Designing a Minibinder Against a Pseudonocardia Nucleoside Hydrolase

A methionine on a surface loop offers its long, flexible, nonpolar side chain to a binder of this Pseudonocardia nucleoside hydrolase. Nearby lie a short stretch of strand, a glutamate and a glycine-rich loop. The binder is a 63-residue helical miniprotein. All structures and binding changes described here are computed, and none is measured in the laboratory.

Target sequence: MSTPIVIDTDPGVDDAVAIMLALASPEVEVRAITTVFGNVALESTTANAGRILALCDRADVPVAAGAARPLVHPQRERAQQWHGGDGLGGRASALPAPAAEPEARGAVETMAAVLRASAEPVTLVPIGPLTNVALLLAVHPELTSRITRIVWMGGSLGAGNTSGAAEFNAHCDPEAAHRVLTQADVPVTMVPLDLTLRCPAGPAWLDSLAGAGPRCGELAQVIAHYRAAYRARYGMDAVAVHDAVAVLEAVLPGTLRTTAMPIEVACDLGPARGATVAMPLGPGPSVQVALEADTDAVLTEILERLSRLN

Starting binder: MENPLEPLIEYMFNFFDRVIDPFEKKFAYYNIKFKLKYLLKKYPDYKDILEKALEELDEKYNR

Predicted structure:
């Protein structure tokens, strides 16, 4: 029996790795892919989700477009320097076209329908900005009993990669992140940059991926732009597979070691907007912050599962 | 003096100490500095502890 999951995503090069990891993992059943703005505009993230599914012959998985913009203030930065202009490293047109139309009812109502219809509670795996998840929780509070947990790739305690103090997914919609982290009424695991930056996929990993079959070969070409961006930024021939680390926790619960703490998000318009701040004396509910893992084992598991796709 | 913030401060300083690249060190410095100032606003009863942590961060970065 597979664990039902919904992936809420803004593809994205590392989103592609994460989605394909989930599709290759028999422990989970991907019931829907919901999309959000972030790395690129919503229209591109939605088309890219469809392309990834088509590459994997999984157009049976519904795709539903969600929020095109943050809840309160406009998005300031996209991540094209990392993901290319099309969001897939310049490879979007080389992937198969989406084989199915997106769901007419959109991301929030698609998530709600999956939560209502599933025999088991569903794990939500947001690997982008939290706009859709915040809206789901606000509009359908009665469905929180149908959510096993939220496993979010986002935030940081020590690292930052956007605006100095903030991680990109949190920075894209700080008000949504604050809402989810402080008022979800379900278990939340935050998988932050602090951990995901310690999971670099190096040349041997990337070469093995490129040789693991046609789907992995195409994924390796999607990664090539991202790999070049990491070399330019960090002077290293490796990439962080941020979103896949979070998806792996959903696939194999307990892979990441967590510490419970309340988290706030800075929502002022200052230079640290989007910063996720540990509040050990705060009154809010604790978030499970994933700070430790056997990072070599994480990378090995990701590659082995992706290699199954052939 | 008891310091219930100490594990968090220690985590952030250990993270900062591990950063080697000067560009990434600058990001880590400002990230941690902001978070210590945020805590200072939220926990005024821990002012002495948090101001000491801010001074130590400045010393580590400017060394």
């Amino acid at each position: 029996m597979s664990t039902p999951i919904v992936i809420d995503t803004d593809p994205g090069v590392d989103d592609a790795v994460a989605i394909m990891l989930a599709l290759a993992s028999p422990e989970v059943e991907v019931r829907a892919i919901t999309t959000v703005f972030g790395n690129v505009a919503l229209e591109s993230t939605t088309a890219n989700a469809g392309r990834i599914l088509a590459l994997c012959d999984r157009a049976d998985v519904p795709v539903a477009a969600g929020a095109a913009r943050p809840l309160v203030h406009p998005q300031r930065e996209r991540a094209q320097q990392w993901h290319g202009g099309d969001g897939l490293g310049g490879r979007a047109s080389a992937l198969p076209a989406p084989a199915a139309e997106p769901e007419a009812r959109g991301a929030v109502e698609t998530m709600a329908a999956v939560l209502r219809a599933s025999a088991e509670p569903v794990t939500l795996v947001p690997i982008g900005p939290l706009t859709n998840v915040a809206l789901l929780l606000a509009v359908h509070p009665e469905l929180t009993s149908r959510i096993t947990r939220i496993v979010w790739m986002g935030g940081s305690l020590g690292a930052g990669n956007t605006s100095g103090a903030a991680e990109f997914n949190a920075h894209c919609d700080p008000e949504a992140a604050h809402r989810v982290l402080t008022q979800a009424d379900v278990p939340v695991t935050m998988v932050p940059l602090d951990l995901t930056l310690r999971c670099p996929a190096g040349p041997a990993w990337l070469d093995s991926l490129a040789g693991a079959g046609p789907r992995c070969g195409e994924l390796a070409q999607v990664i090539a732009h991202y790999r070049a961006a990491y070399r330019a930024r960090y002077g290293m021939d490796a990439v962080a597979v941020h979103d896949a680390v979070a998806v792996l926790e959903a696939v194999l619960p307990g892979t990441l070691r967590t510490t419970a703490m309340p988290i706030e998000v800075a929502c002022d318009l200052g230079p640290a907007r989007g910063a996720t701040v540990a509040m050990p004396l705060g009154p809010g509910p604790s978030v499970q912050v994933a700070l430790e893992a056997d990072t070599d084992a994480v990378l090995t598991e990701i590659l082995e599962r992706l290699s199954r796709l052939n | 003096m008891e310091n219930p913030l100490e594990p968090l401060i220690e985590y952030m300083f250990n993270f900062f100490d591990r950063v080697i690249d000067p560009f990434e060190k600058k990001f880590a410095y400002y990230n941690i500095k902001f978070k210590l100032k945020y805590l200072l606003k939220k926990y005024p009863d821990y002012k002495d502890i948090l101001e000491k942590a801010l001074e130590e961060l400045d010393e580590k970065y400017n060394r």

In the starting model, the binder's first helix lies against target Leu157, Ala278, Pro280 and Leu291. Its second helix runs past the target's glycine-rich loop, around Gly158, to Glu264 and the methionine, Met279. Each round mutates the current lead, initially the starting binder, and is judged against it.

Round 1 puts tyrosine in place of Leu8, in the first helix, and produces essentially unaltered predicted binding. Leucine rests on target Ala278 and Pro280. Tyrosine keeps both, reaches Leu157 and hydrogen bonds to the Ala278 backbone. The added contacts bring no clear benefit, so leucine stays.

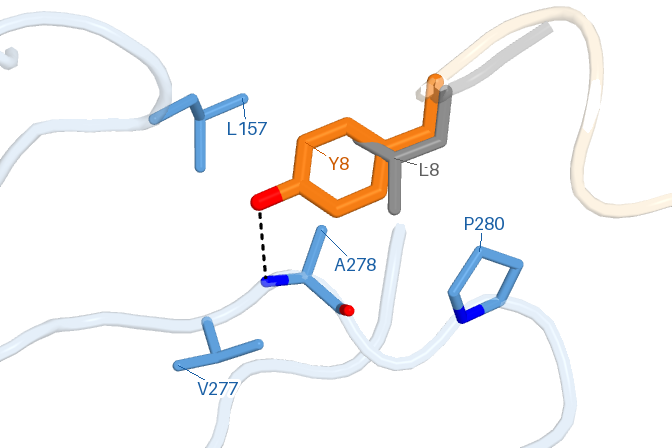
Tyrosine in place of binder Leu8 near target Leu157, Ala278 and Pro280, with the old side chain gray, the new one orange and target residues blue. Only one of the repeated predictions is pictured each time, with dashes for its possible hydrogen bonds; the text counts only contacts that most of the models share.

Bearing histidine in place of Lys42, the binder of round 2 is predicted to bind less strongly. This lysine, in the second helix, forms a salt bridge with target Glu264 and lies along Met279. The mutant cannot be placed reliably, but a shorter, mostly uncharged histidine would be a poor partner for the glutamate. Lysine is kept.

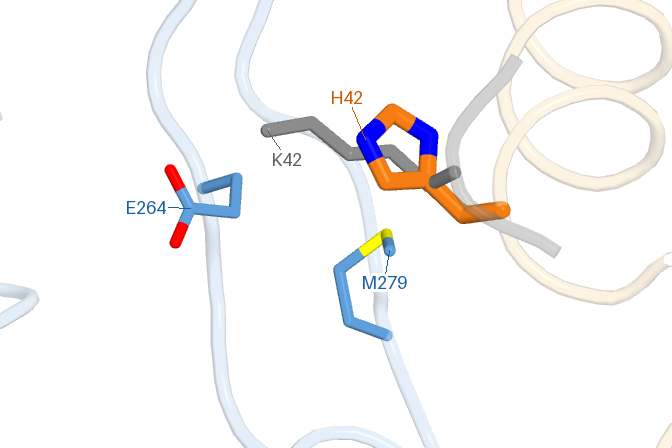
Histidine in place of binder Lys42, with target Glu264 and Met279.

Round 3 combines tryptophan in place of Leu39, in the second helix, with leucine in place of Tyr46, in the following loop. Predicted affinity is about flat. Tryptophan retains the contact with target Met279, adds Val277 and hydrogen bonds to the Ala278 backbone, while Leu46 only grazes Leu281, which tyrosine rested against. A gain may offset a loss, or both mutations may be neutral. Neither is adopted.

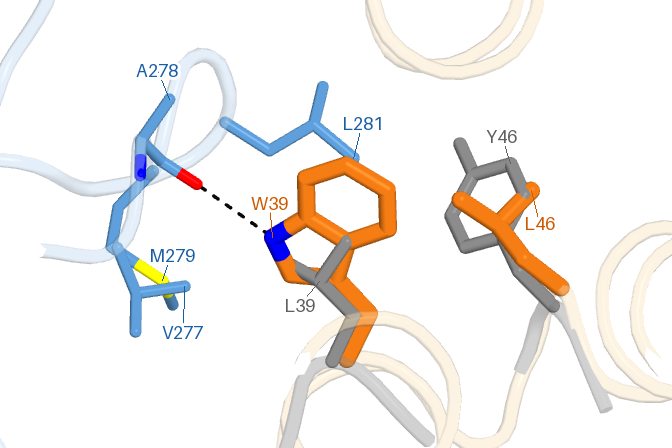
Tryptophan in place of binder Leu39 and leucine in place of Tyr46, with target Val277, Ala278, Met279 and Leu281.

With serine in place of Tyr38 in round 4, binding is expected to decrease sharply. From the second helix, tyrosine covers target Val277 and Met279 and hydrogen bonds to Glu264. The mutant's position is uncertain, but serine presumably lacks both the reach and the nonpolar surface for these jobs. Tyrosine remains.

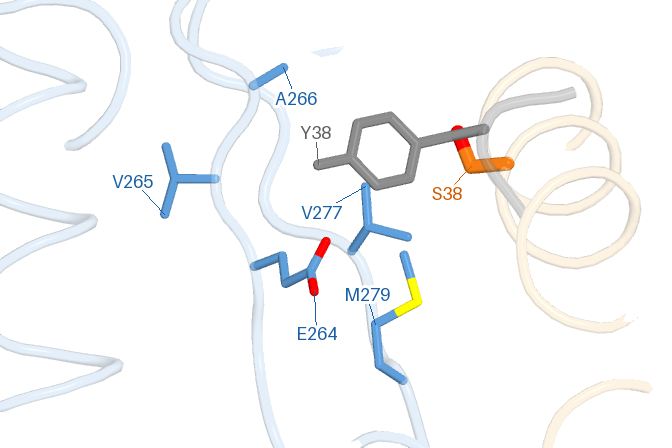
Serine in place of binder Tyr38, with target Glu264, Val277 and Met279.

Round 5 introduces glutamate in place of Met1 and glutamine in place of Glu24, and the result is tighter predicted binding. Neither residue at the binder's N-terminus makes lasting contact with the target. In the second helix, glutamine gives up the salt bridge to target Arg233 but stays against Tyr234, and binder Phe27 now meets Gly160. The salt bridge appears dispensable, though neither mutation can be credited alone. The double mutant becomes the current lead.

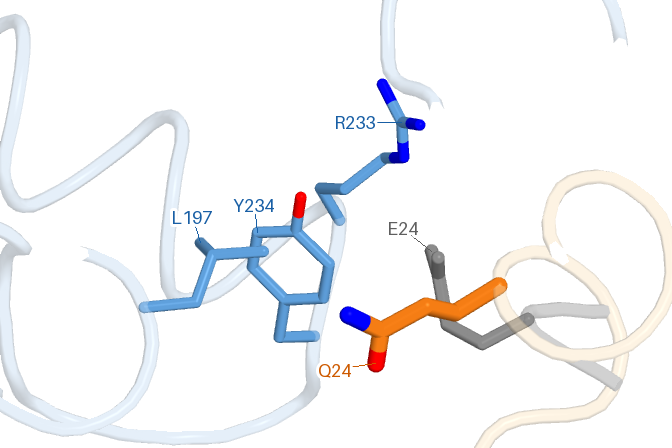
Glutamine in place of binder Glu24, with target Leu197, Arg233 and Tyr234.

Carrying phenylalanine in place of Pro7, the binder of round 6 is predicted to bind much more strongly. Proline has no stable target contact, whereas the new ring sits against Leu291. Binder Tyr11 trades its hydrogen bond to target Asp194 for one to the Leu291 backbone, and Met12 reaches Leu157. Burying nonpolar surface probably helps, and removing a proline may also steady the first helix. This mutant is now the current lead.

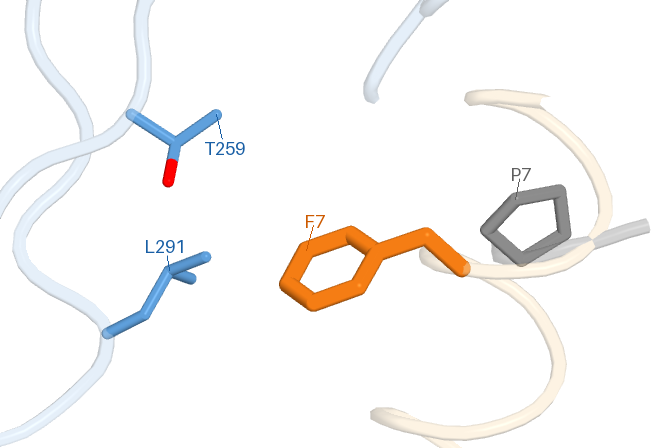
Phenylalanine in place of binder Pro7, with target Thr259 and Leu291.

Round 7 tests isoleucine in place of Tyr11, and predicted affinity is far down. Tyrosine spans target Leu157 and Leu291 and hydrogen bonds to the latter's backbone. Isoleucine keeps only the nonpolar contact with Leu291, and binder Phe7 loses its own hold there. The long aromatic side chain seems to support this whole patch, and it is retained.

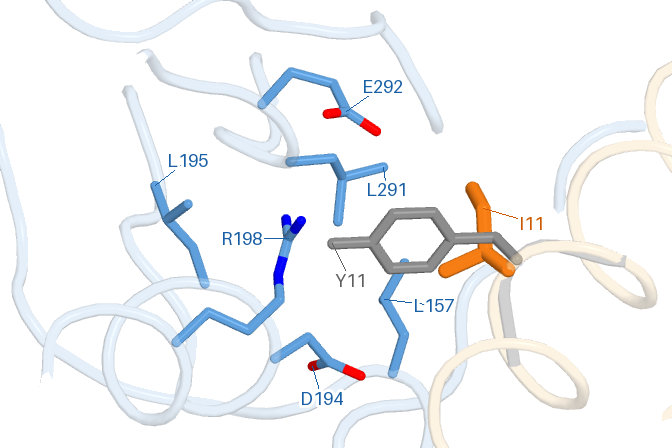
Isoleucine in place of binder Tyr11, with target Leu157, Asp194, Arg198 and Leu291.

When round 8 puts threonine in place of Tyr43, binding is expected to decrease. Just beyond the second helix, tyrosine lies against target Met279, Leu281 and Gly282 and hydrogen bonds to their backbone. Threonine merely brushes Met279, apparently too short to follow the target loop. The current lead stands.

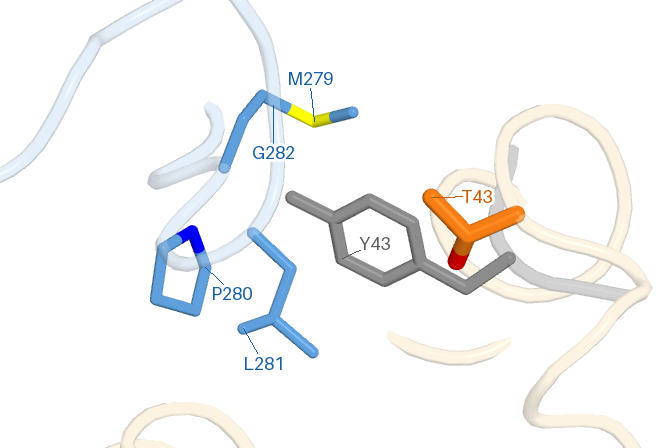
Threonine in place of binder Tyr43, with target Met279, Pro280, Leu281 and Gly282.

Round 9 returns to tyrosine in place of Leu8, which now produces weaker predicted binding. The ring again adds target Leu157 to Ala278 and Pro280, this time hydrogen bonding to the Leu157 backbone. However, the contacts that Phe7, Tyr11 and Met12 gained in round 6 disappear. A mutation that was neutral earlier may thus be costly once its neighbors have something to lose. Leucine stays.

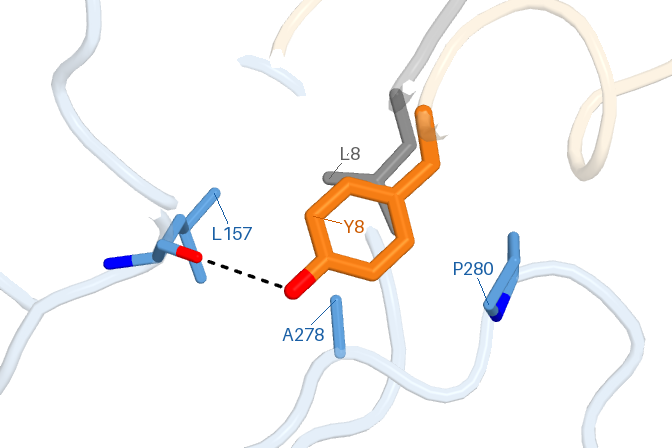
Tyrosine in place of binder Leu8, with target Leu157, Ala278 and Pro280.

Bearing glutamine in place of Leu8, the binder of round 10 is predicted to bind far less strongly. Glutamine touches target Val277 and Ala278 and hydrogen bonds to the Ala278 backbone, but leaves Pro280. Binder Tyr11 also loses its bond to Leu291. Across the three mutants at this position, a new hydrogen bond never improves on leucine's nonpolar fit, and the current lead is unchanged.

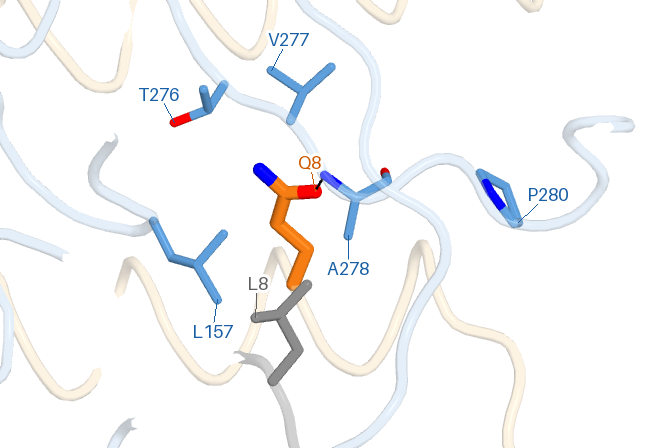
Glutamine in place of binder Leu8, with target Val277, Ala278 and Pro280.

Round 11 pairs methionine in place of Asn3 with leucine in place of Tyr43, and predicted affinity falls steeply. Near the N-terminus, asparagine only skims target Leu281. Methionine instead reaches Thr259, Met261 and Leu291, while binder Pro4 and Leu5 lose contact with Pro280. Leu43 keeps Leu281 but none of tyrosine's hydrogen bonds. Either mutation could be responsible, although round 8 suggests that losing tyrosine contributes. Both are dropped.

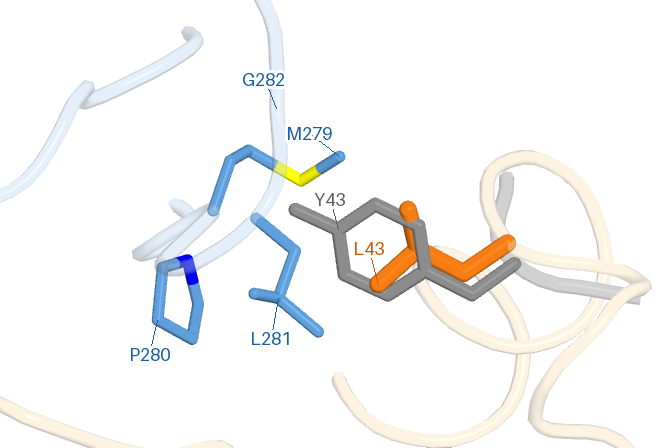
Leucine in place of binder Tyr43, with target Met279, Pro280, Leu281 and Gly282.

With threonine in place of Asn31 and tyrosine in place of Phe34, both in the second helix, binding in round 12 is expected to decrease. Asparagine hydrogen bonds to the backbone of target Gly158 and Ala159, whereas threonine only rests against that loop. Tyr34 keeps phenylalanine's contacts with Ala272 and Ala275 but loses Ala165. The missing hydrogen bonds are a plausible cause, though the two effects cannot be separated. Neither mutation is kept.

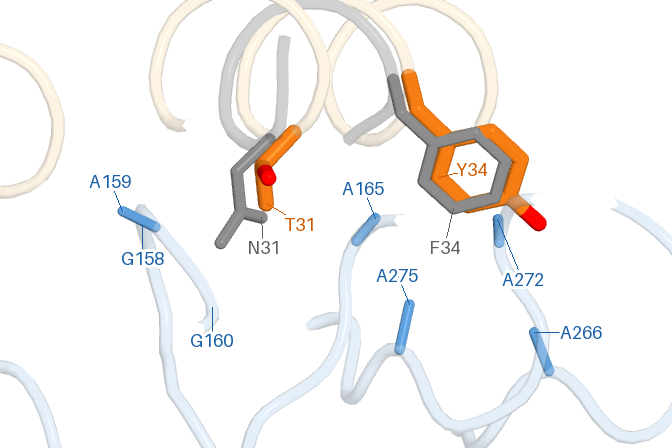
Threonine in place of binder Asn31 and tyrosine in place of Phe34, with target Gly158, Ala159, Ala165, Ala272 and Ala275.

Round 13 puts tyrosine in place of Ile32, producing much weaker predicted binding. Isoleucine, in the second helix, sits against target Gly158, where the lack of a side chain allows close approach. The mutant gives no dependable model of the complex, so crowding by the larger ring is only a guess. Isoleucine is retained.

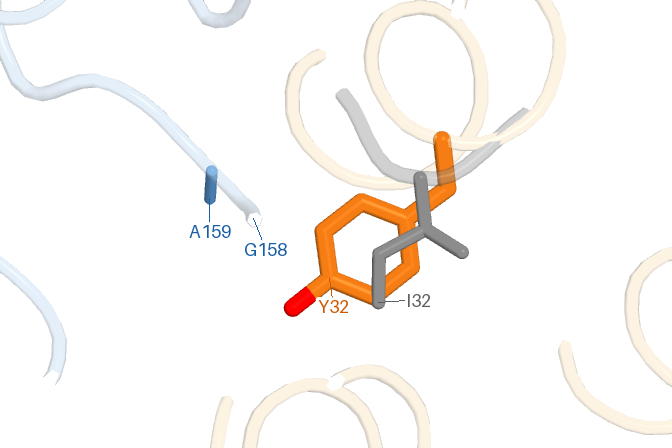
Tyrosine in place of binder Ile32, with target Gly158 and Ala159.

Given isoleucine in place of Leu39, the binder of round 14 is predicted to bind less strongly. Both isomers touch target Val277 and Met279, so the local contacts do not explain the loss. Farther away, binder Pro4 and Phe15 lose contacts. Branching next to the backbone, which neither leucine nor the tryptophan of round 3 has, may suit this helix poorly. Leucine remains.

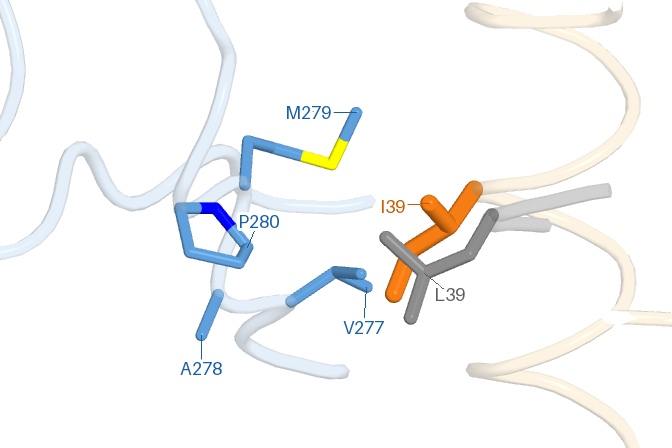
Isoleucine in place of binder Leu39, with target Val277 and Met279.

Round 15 tests leucine in place of Phe15, in the first helix, and predicted affinity is up. Phenylalanine touches target Gly158, Ala159, Asp194 and Leu197, while leucine touches only Asp194. Meanwhile, binder Tyr11 gains a hydrogen bond to target Arg198, and Asn31 shifts its backbone bonding to Gly160. The smaller side chain may let its neighbors settle more favorably. This mutant becomes the current lead.

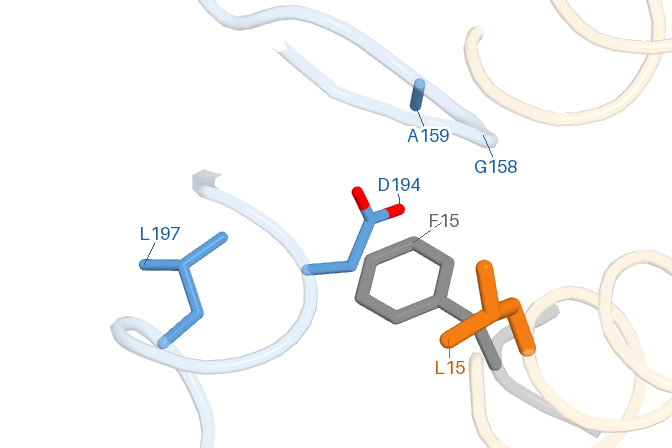
Leucine in place of binder Phe15, with target Gly158, Ala159, Asp194 and Leu197.

With glutamate in place of both Phe23 and Asp45 in round 16, binding is expected to decrease greatly. Neither position, the first in the second helix and the other in the following loop, holds a target contact before or after. Binder Asn31 loses its bond to target Gly160, but the contacts otherwise leave the drop unexplained. The mutations are discarded.

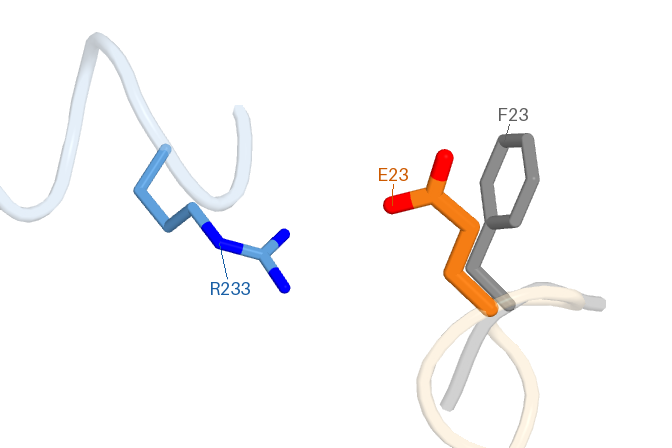
Glutamate in place of binder Phe23, with target Arg233.

The best design is that of round 15, carrying Glu1, Phe7, Leu15 and Gln24. Its interface is modelled with confidence, and its predicted binding is far stronger than that of the starting binder.

Final binder: EENPLEFLIEYMFNLFDRVIDPFQKKFAYYNIKFKLKYLLKKYPDYKDILEKALEELDEKYNR

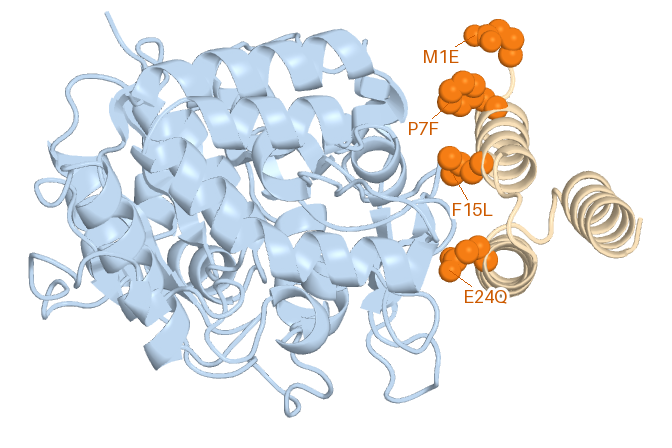
The final complex, with the target pale blue, the binder pale orange and side chains that differ from the start as orange spheres.

Against this target, the predictions favor a first helix with an aromatic ring at position 7 for target Leu291, leucine at 8 for Ala278 and Pro280, tyrosine at 11 to span Leu157 and Leu291, and leucine over phenylalanine at 15. Around target Met279 they favor binder Tyr38 and Lys42, which also engage Glu264, along with Leu39 and a Tyr43 that reaches the loop's backbone. Binder Asn31 and Lys35 supply further backbone hydrogen bonds in the model, though neither is tested alone, and the salt bridge to target Arg233 seems unnecessary.

The predictions disfavor smaller replacements for the tyrosines at 11, 38 and 43, histidine at 42, glutamine or tyrosine at 8, a bulky ring at 32, isoleucine at 39 and the paired glutamates at 23 and 45. They reward an added contact most clearly where a nonpolar side chain reaches target surface without dislodging its neighbors.